# Reading a minibinder's interface with a CSD domain-containing protein

Target, a CSD domain-containing protein: MPTGKVKFYDDEKGFGFISSDDGQEVFLHASALPAGAVVKAGSRLEFGIADGKRGAQALSVRVLEAPPSLVKLKRKSADDMAIIVEDLVKLLDGIGANLRRGKYPDRAHGAKIAAVLRRVADDLDA

Starting minibinder, 91 residues: SRLEDALSLLRRAMDIFLEINAAEAEKKIKSEIDLYLFLIEARLSFLNFLGKAEAHFAENGVGEEPESKELLKEFRRKFEEFQAEIRKKYQ

The two are predicted to dock like this:
Amino acid sequence: MPTGKVKFYDDEKGFGFISSDDGQEVFLHASALPAGAVVKAGSRLEFGIADGKRGAQALSVRVLEAPPSLVKLKRKSADDMAIIVEDLVKLLDGIGANLRRGKYPDRAHGAKIAAVLRRVADDLDA
Amino acid sequence: SRLEDALSLLRRAMDIFLEINAAEAEKKIKSEIDLYLFLIEARLSFLNFLGKAEAHFAENGVGEEPESKELLKEFRRKFEEFQAEIRKKYQ
């Protein structure tokens, strides 16, 4: 089976690219990864290749040598956080208007709102 | 060259990033709450993507090249246009 190294992987959106040892660039989607696998640039993988909509895609990925990594979180700039906070205020205003009409978010949306608030609080604490 | 290869890869990655987010918007935005949740989460995701793109340039020794810096600025402009488009479409 082909082998290669991860060139790029976006864990937030679940995609990246593999540089196969024969020089081919292969699209990597999170769905091709084993459950619980963590990959980053430099991870070595064994994988199948299929032709897909975005070109060659990885299948049945196995992580061979995942380098140990301590990823240090970079604090977001104040400008970036201000934009996030402005959008959060608009979200909360909409929720408040619905509450005044007796309309709660459903349970799934309530949980997601709480997760967003927690993430923003964490970023402000960093 | 390392610079040309990195620029090409990241342009492709940004196109895919926007395609994924557009598909998610179409599936997920059904209400005003969904709109603002989507906009916040997409921006958080974009800032993470941008950080990884910056790290990729650094790992390839091209992080200080004018072309690398200009590409990251282009990505921010593209993302701001995407956010504006989503706000307009789903208001």

The site has two parts. Binder helix 1 lies across target strands that display Phe8, Phe15, Phe17 and Phe27, flanked by loop residues Lys13 and Arg54. Binder helix 2 runs along target helices bearing Ile84, Leu88, Leu91 and Ile113, while binder helix 3 reaches the target's acidic Asp80 and Asp87.

All structures and effects on binding described here are computed by a predictive model, not measured. Each mutant is made from the running best, initially the starting design, and compared with it.

## 1. Leu37→Met

What happens when methionine replaces this leucine in binder helix 2?

Prediction: The mutant comes out far behind. Leu37 nestles against target Leu91, Lys112 and Ile113, whereas the methionine version cannot be placed reliably on the target. A flexible, unbranched chain may fill this patch less well.

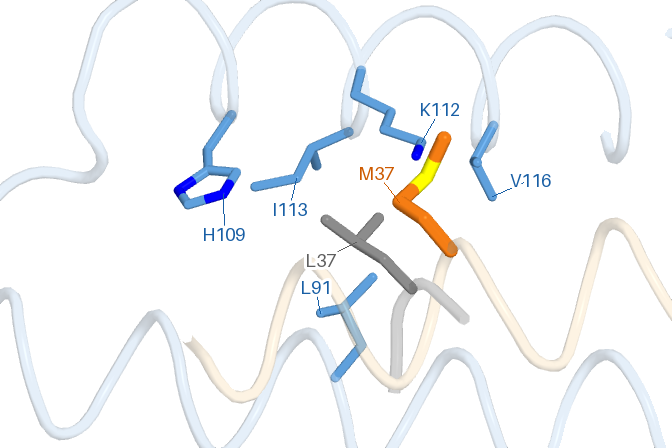
Leu37→Met laid onto the earlier pose near target Leu91, Lys112 and Ile113, with the old side chain gray, the new one orange and target residues blue. In every panel, a dashed line is a polar contact in that particular model; only those that persist from model to model count as bonds in the text.

## 2. Glu19→Ser

How does a short, neutral side chain fare here in helix 1?

Prediction: It falls far behind. Glu19 forms a salt bridge with target Arg54, and with serine the model finds no convincing arrangement of the complex. Serine probably lacks both the reach and the charge for that pairing.

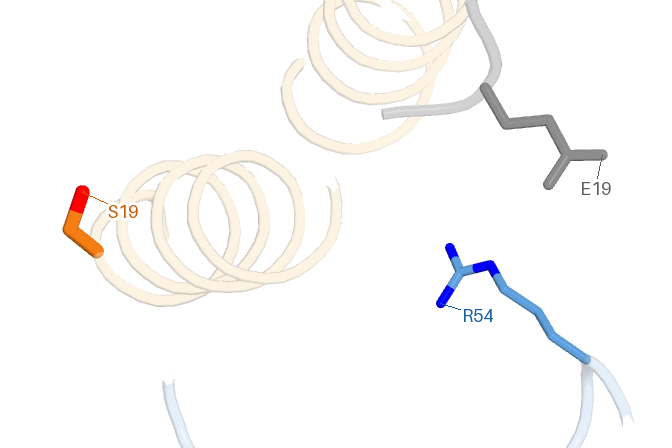
Glu19→Ser laid onto the earlier pose, beside target Arg54.

## 3. Arg43→Met

What if this helix 2 side chain stays long but loses its charge?

Prediction: The swap lands far behind. Arg43 rests against target Ile83 and Ile84, while the mutant's docking is uncertain. Methionine could in principle cover those isoleucines, so a charged tip seems to matter too.

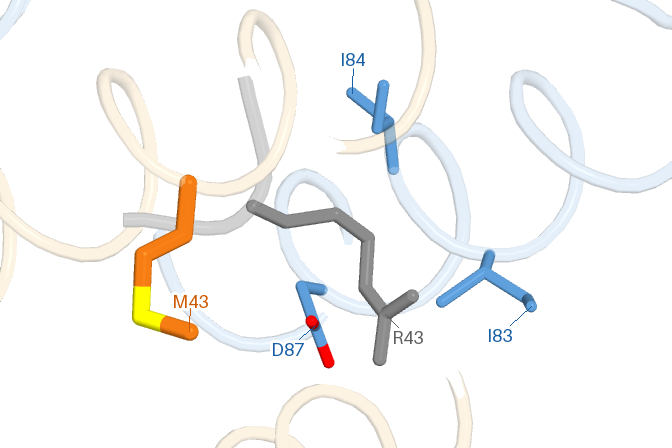
Arg43→Met laid onto the earlier pose, with target Ile83, Ile84 and Asp87.

## 4. Arg12→Gly

What follows from removing this helix 1 side chain?

Prediction: The design comes out behind by a wide margin. Arg12 lies against target Phe17, pairs with Glu25 and hydrogen-bonds to the backbone of Arg54. With glycine, no dependable pose emerges, plausibly because those side-chain contacts vanish and glycine tends to loosen helices.

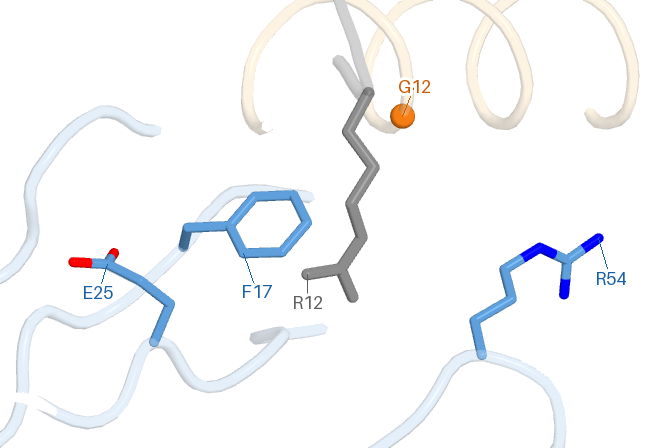
Arg12→Gly with target Phe17, Glu25 and Arg54.

## 5. Glu41→Arg

How does reversing this charge in helix 2 play out?

Prediction: The mutant comes out ahead and becomes the running best. Glu41 touches target Lys112 and Val116; arginine keeps only Val116 in this model. Elsewhere, binder Leu9, Ile20 and Ile33 gain contacts with target Phe8, Lys13 and Gly94 respectively, while binder Phe49 leaves target Phe15. The benefit may come from a small resettling of the whole interface.

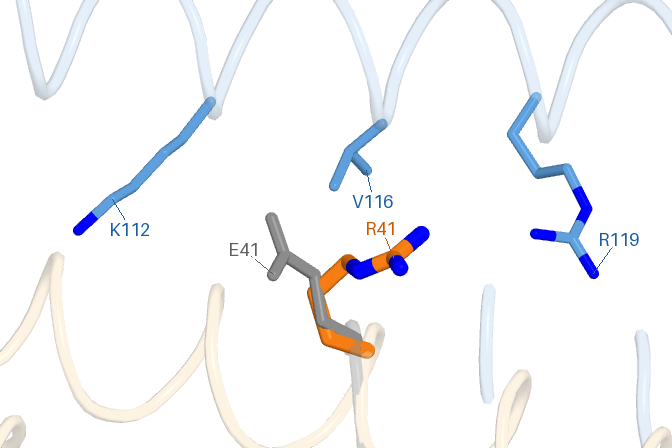
Glu41→Arg with target Lys112, Val116 and Arg119.

## 6. Asn48→Asp

What if this helix 2 amide becomes an acid of similar shape?

Prediction: It drops behind the running best. Asn48 hydrogen-bonds to target Asp11 and leans on Glu12. Aspartate gains a salt bridge to target Arg119, but gives up the hydrogen bond and brings negative charge close to Glu12. A neutral side chain seems better suited to this acidic loop.

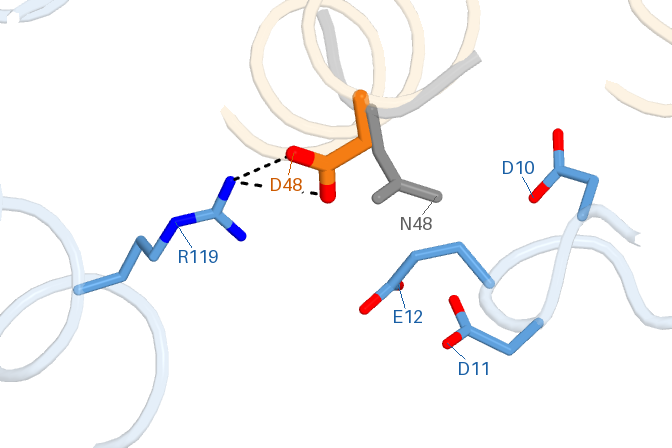
Asn48→Asp with target Asp10, Asp11, Glu12 and Arg119.

## 7. Leu44→Glu

How does an acid compare with this helix 2 leucine?

Prediction: The two finish about level, so leucine stays. Leu44 contacts target Lys76, Ile84 and Arg119. Glutamate instead forms a salt bridge with Arg119 while sitting near target Asp123. The new attraction may roughly offset the lost packing and the nearby like charge.

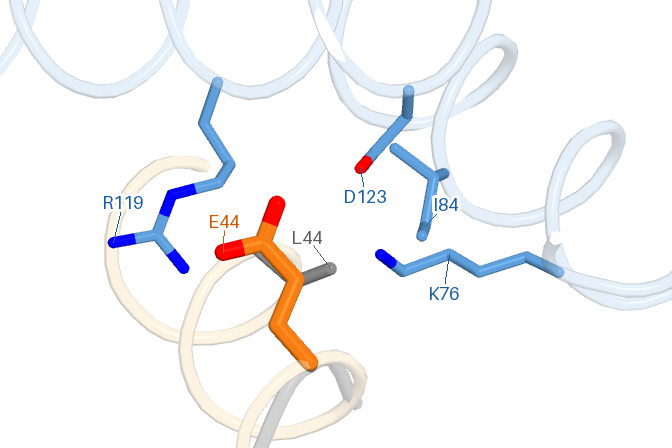
Leu44→Glu with target Lys76, Ile84, Arg119 and Asp123.

## 8. Leu37→Phe

What does an aromatic ring do at this helix 2 position?

Prediction: The result is roughly a tie, and leucine is retained. Phenylalanine keeps the contacts with target Leu91, Lys112 and Ile113 and adds Val116. Elsewhere, binder Arg41 gains a salt bridge to target Glu12, but losses include binder Asp34's hydrogen bond to target His109. Given the methionine result, shape or rigidity may matter more here than size.

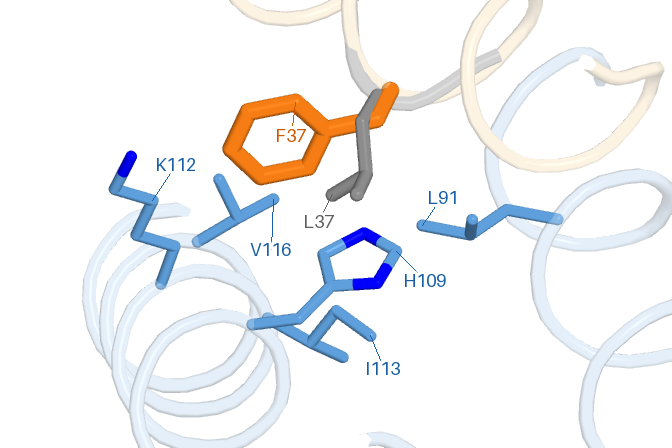
Leu37→Phe with target Leu91, His109, Lys112, Ile113 and Val116.

## 9. Arg43→Glu

What if this helix 2 arginine turns acidic?

Prediction: The mutant comes out behind. In the running best, Arg43 pairs with target Asp80 as well as covering Ile83 and Ile84. Glutamate keeps only Ile84 and approaches target Asp87, which probably repels it. Both replacements tried here remove a positive charge, suggesting that this acidic stretch favors one.

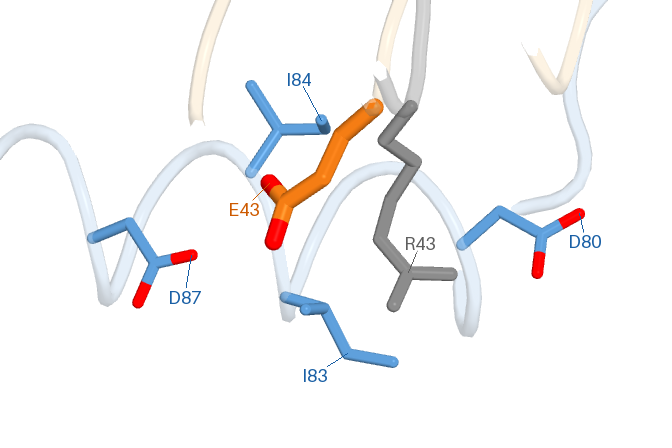
Arg43→Glu with target Asp80, Ile83, Ile84 and Asp87.

## 10. His56→Tyr

How does a larger ring fare late in helix 2?

Prediction: It comes out about even, and histidine remains. Both rings lie against target Lys7, but only histidine hydrogen-bonds to its backbone. That bond appears dispensable when the packing persists.

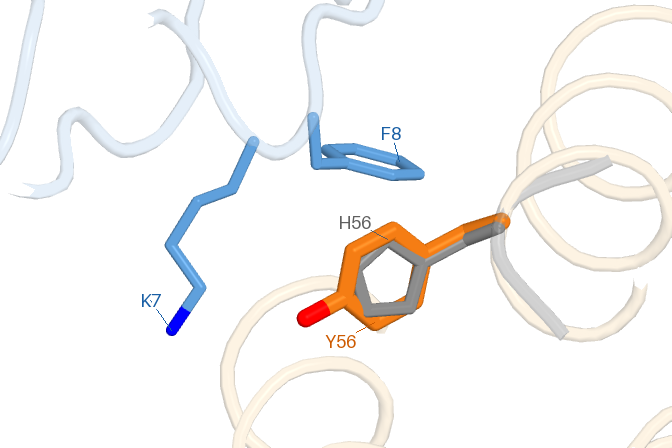
His56→Tyr with target Lys7 and Phe8.

## 11. Ile16→Phe

What happens when this helix 1 isoleucine becomes aromatic?

Prediction: The swap puts the design behind. Ile16 fits among target Phe15, Phe17, Phe27 and Arg54. Phenylalanine holds the others but loses Phe17, as does binder Arg12. The ring may be too bulky to seat this helix as closely.

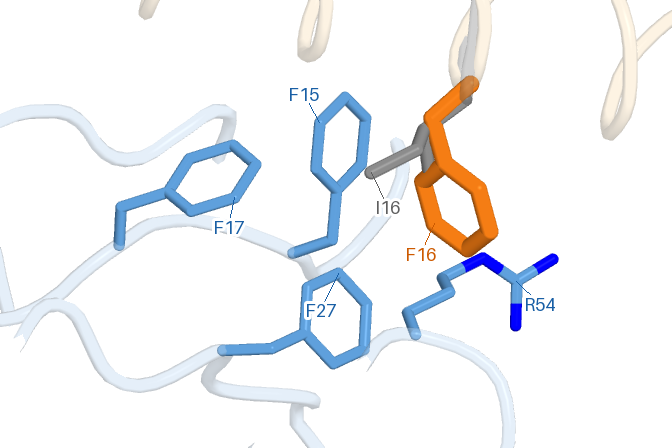
Ile16→Phe with target Phe15, Phe17, Phe27 and Arg54.

## 12. Ser45→Lys

How does a long, basic side chain compare with this helix 2 serine?

Prediction: Lysine ends up behind. Ser45 hydrogen-bonds to target Glu12, whereas lysine stretches along Glu12 and Lys13. Losing the bond and approaching the positive Lys13 probably outweigh the added packing.

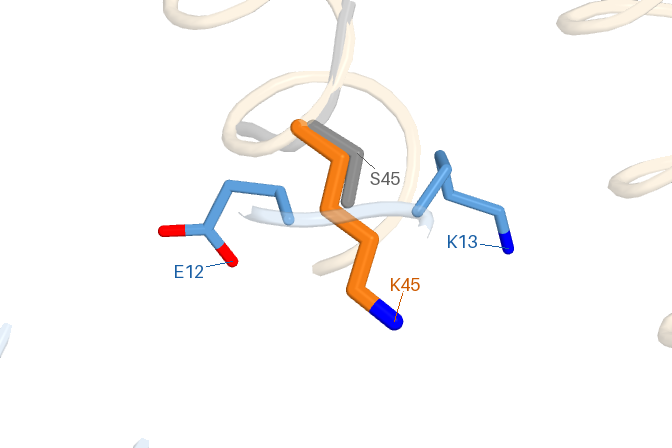
Ser45→Lys with target Glu12 and Lys13.

## 13. Arg76→Ile

What if a hydrophobic residue takes this place in helix 3?

Prediction: This mutant finishes behind. Arg76 makes a salt bridge with target Asp80, while isoleucine has no lasting contact with the target. The missing charge pair is the likeliest cause.

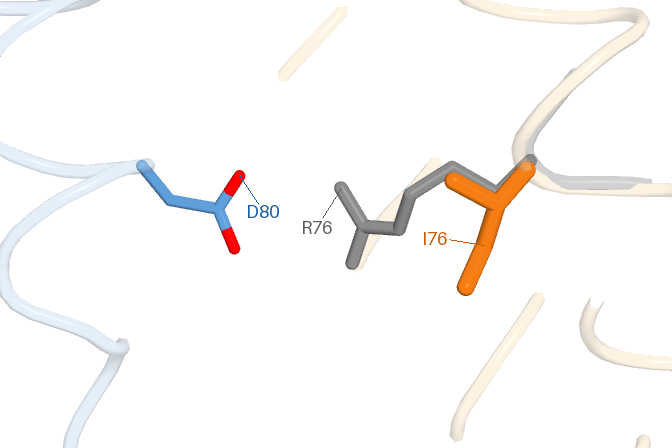
Arg76→Ile with target Asp80.

## 14. Gly63→Glu

What comes of giving this binder loop glycine an acidic side chain?

Prediction: The design moves ahead and becomes the running best. Neither residue has a steady contact with the target, so contacts do not explain the gain. A less flexible loop is one possibility.

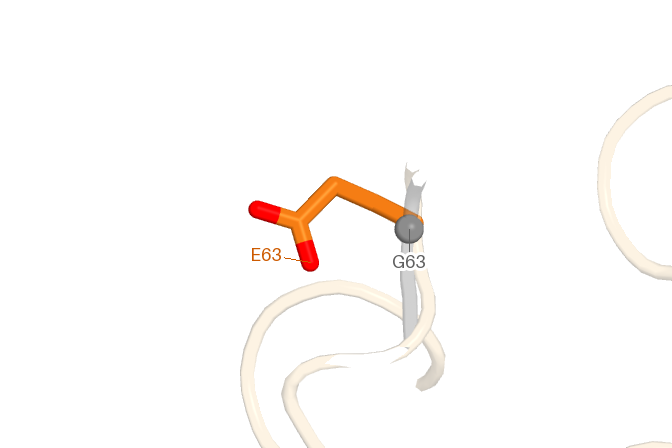
Gly63→Glu, with no target residue close enough to draw.

## 15. Leu35→Tyr

How does tyrosine fare in place of this helix 2 leucine?

Prediction: It comes out behind. Neither side chain consistently reaches the target. Binder Lys28 no longer sits near target Lys112, but separating like charges should help, so the contacts leave this result unexplained.

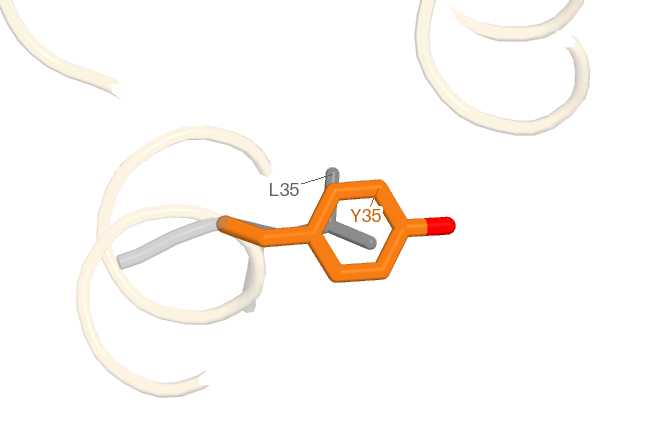
Leu35→Tyr, with no target residue within drawing range.

## 16. Lys27→Glu

What does reversing this charge in helix 1 do?

Prediction: The mutant falls far behind, though neither residue engages the target steadily. Binder Arg12 gains a hydrogen bond to the backbone of target Arg54, and binder Arg41 loses a contact it has with target Lys112 in the running best. These small shifts do not account for so large a drop.

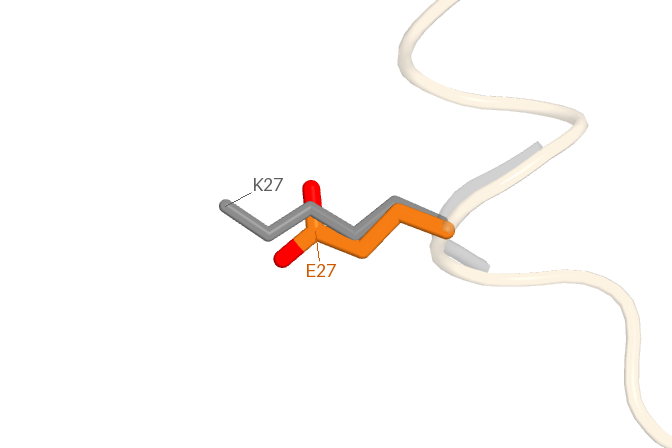
Lys27→Glu, with no target residue near enough to show.

## What this target wants

The overall best carries Glu41→Arg and Gly63→Glu, and comes out far ahead of the starting design in the prediction, with a confidently modelled interface.

Final sequence: SRLEDALSLLRRAMDIFLEINAAEAEKKIKSEIDLYLFLIRARLSFLNFLGKAEAHFAENGVEEEPESKELLKEFRRKFEEFQAEIRKKYQ

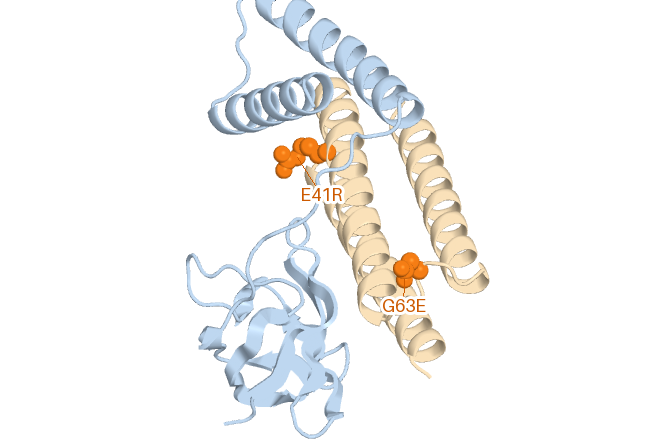
The final complex, with the target pale blue, the binder pale orange and the changed side chains, Arg41 and Glu63, as orange spheres.

The predictions favor two hydrophobic patches edged with matching charges. On the target's aromatic strands, binder position 16 does better with isoleucine than with a larger ring, supported by Arg12 and Glu19 pairing with target Glu25 and Arg54. On the target's helices, binder position 37 takes leucine or phenylalanine, position 41 prefers arginine to glutamate, and arginines at 43 and 76 suit target Asp80. Beside the target's Asp11–Lys13 loop, the neutral, polar binder residues Ser45 and Asn48 are favored. Binder positions 44 and 56 tolerate glutamate and tyrosine respectively.

The predictions argue against methionine at binder position 37, against stripping the charges at 12, 19, 43 or 76, and against placing like charges beside target Glu12 or Lys13. Away from the contacts, they favor binder Lys27, Leu35 and Glu63 over the alternatives tried, so a residue that does not touch the target is not automatically free to change.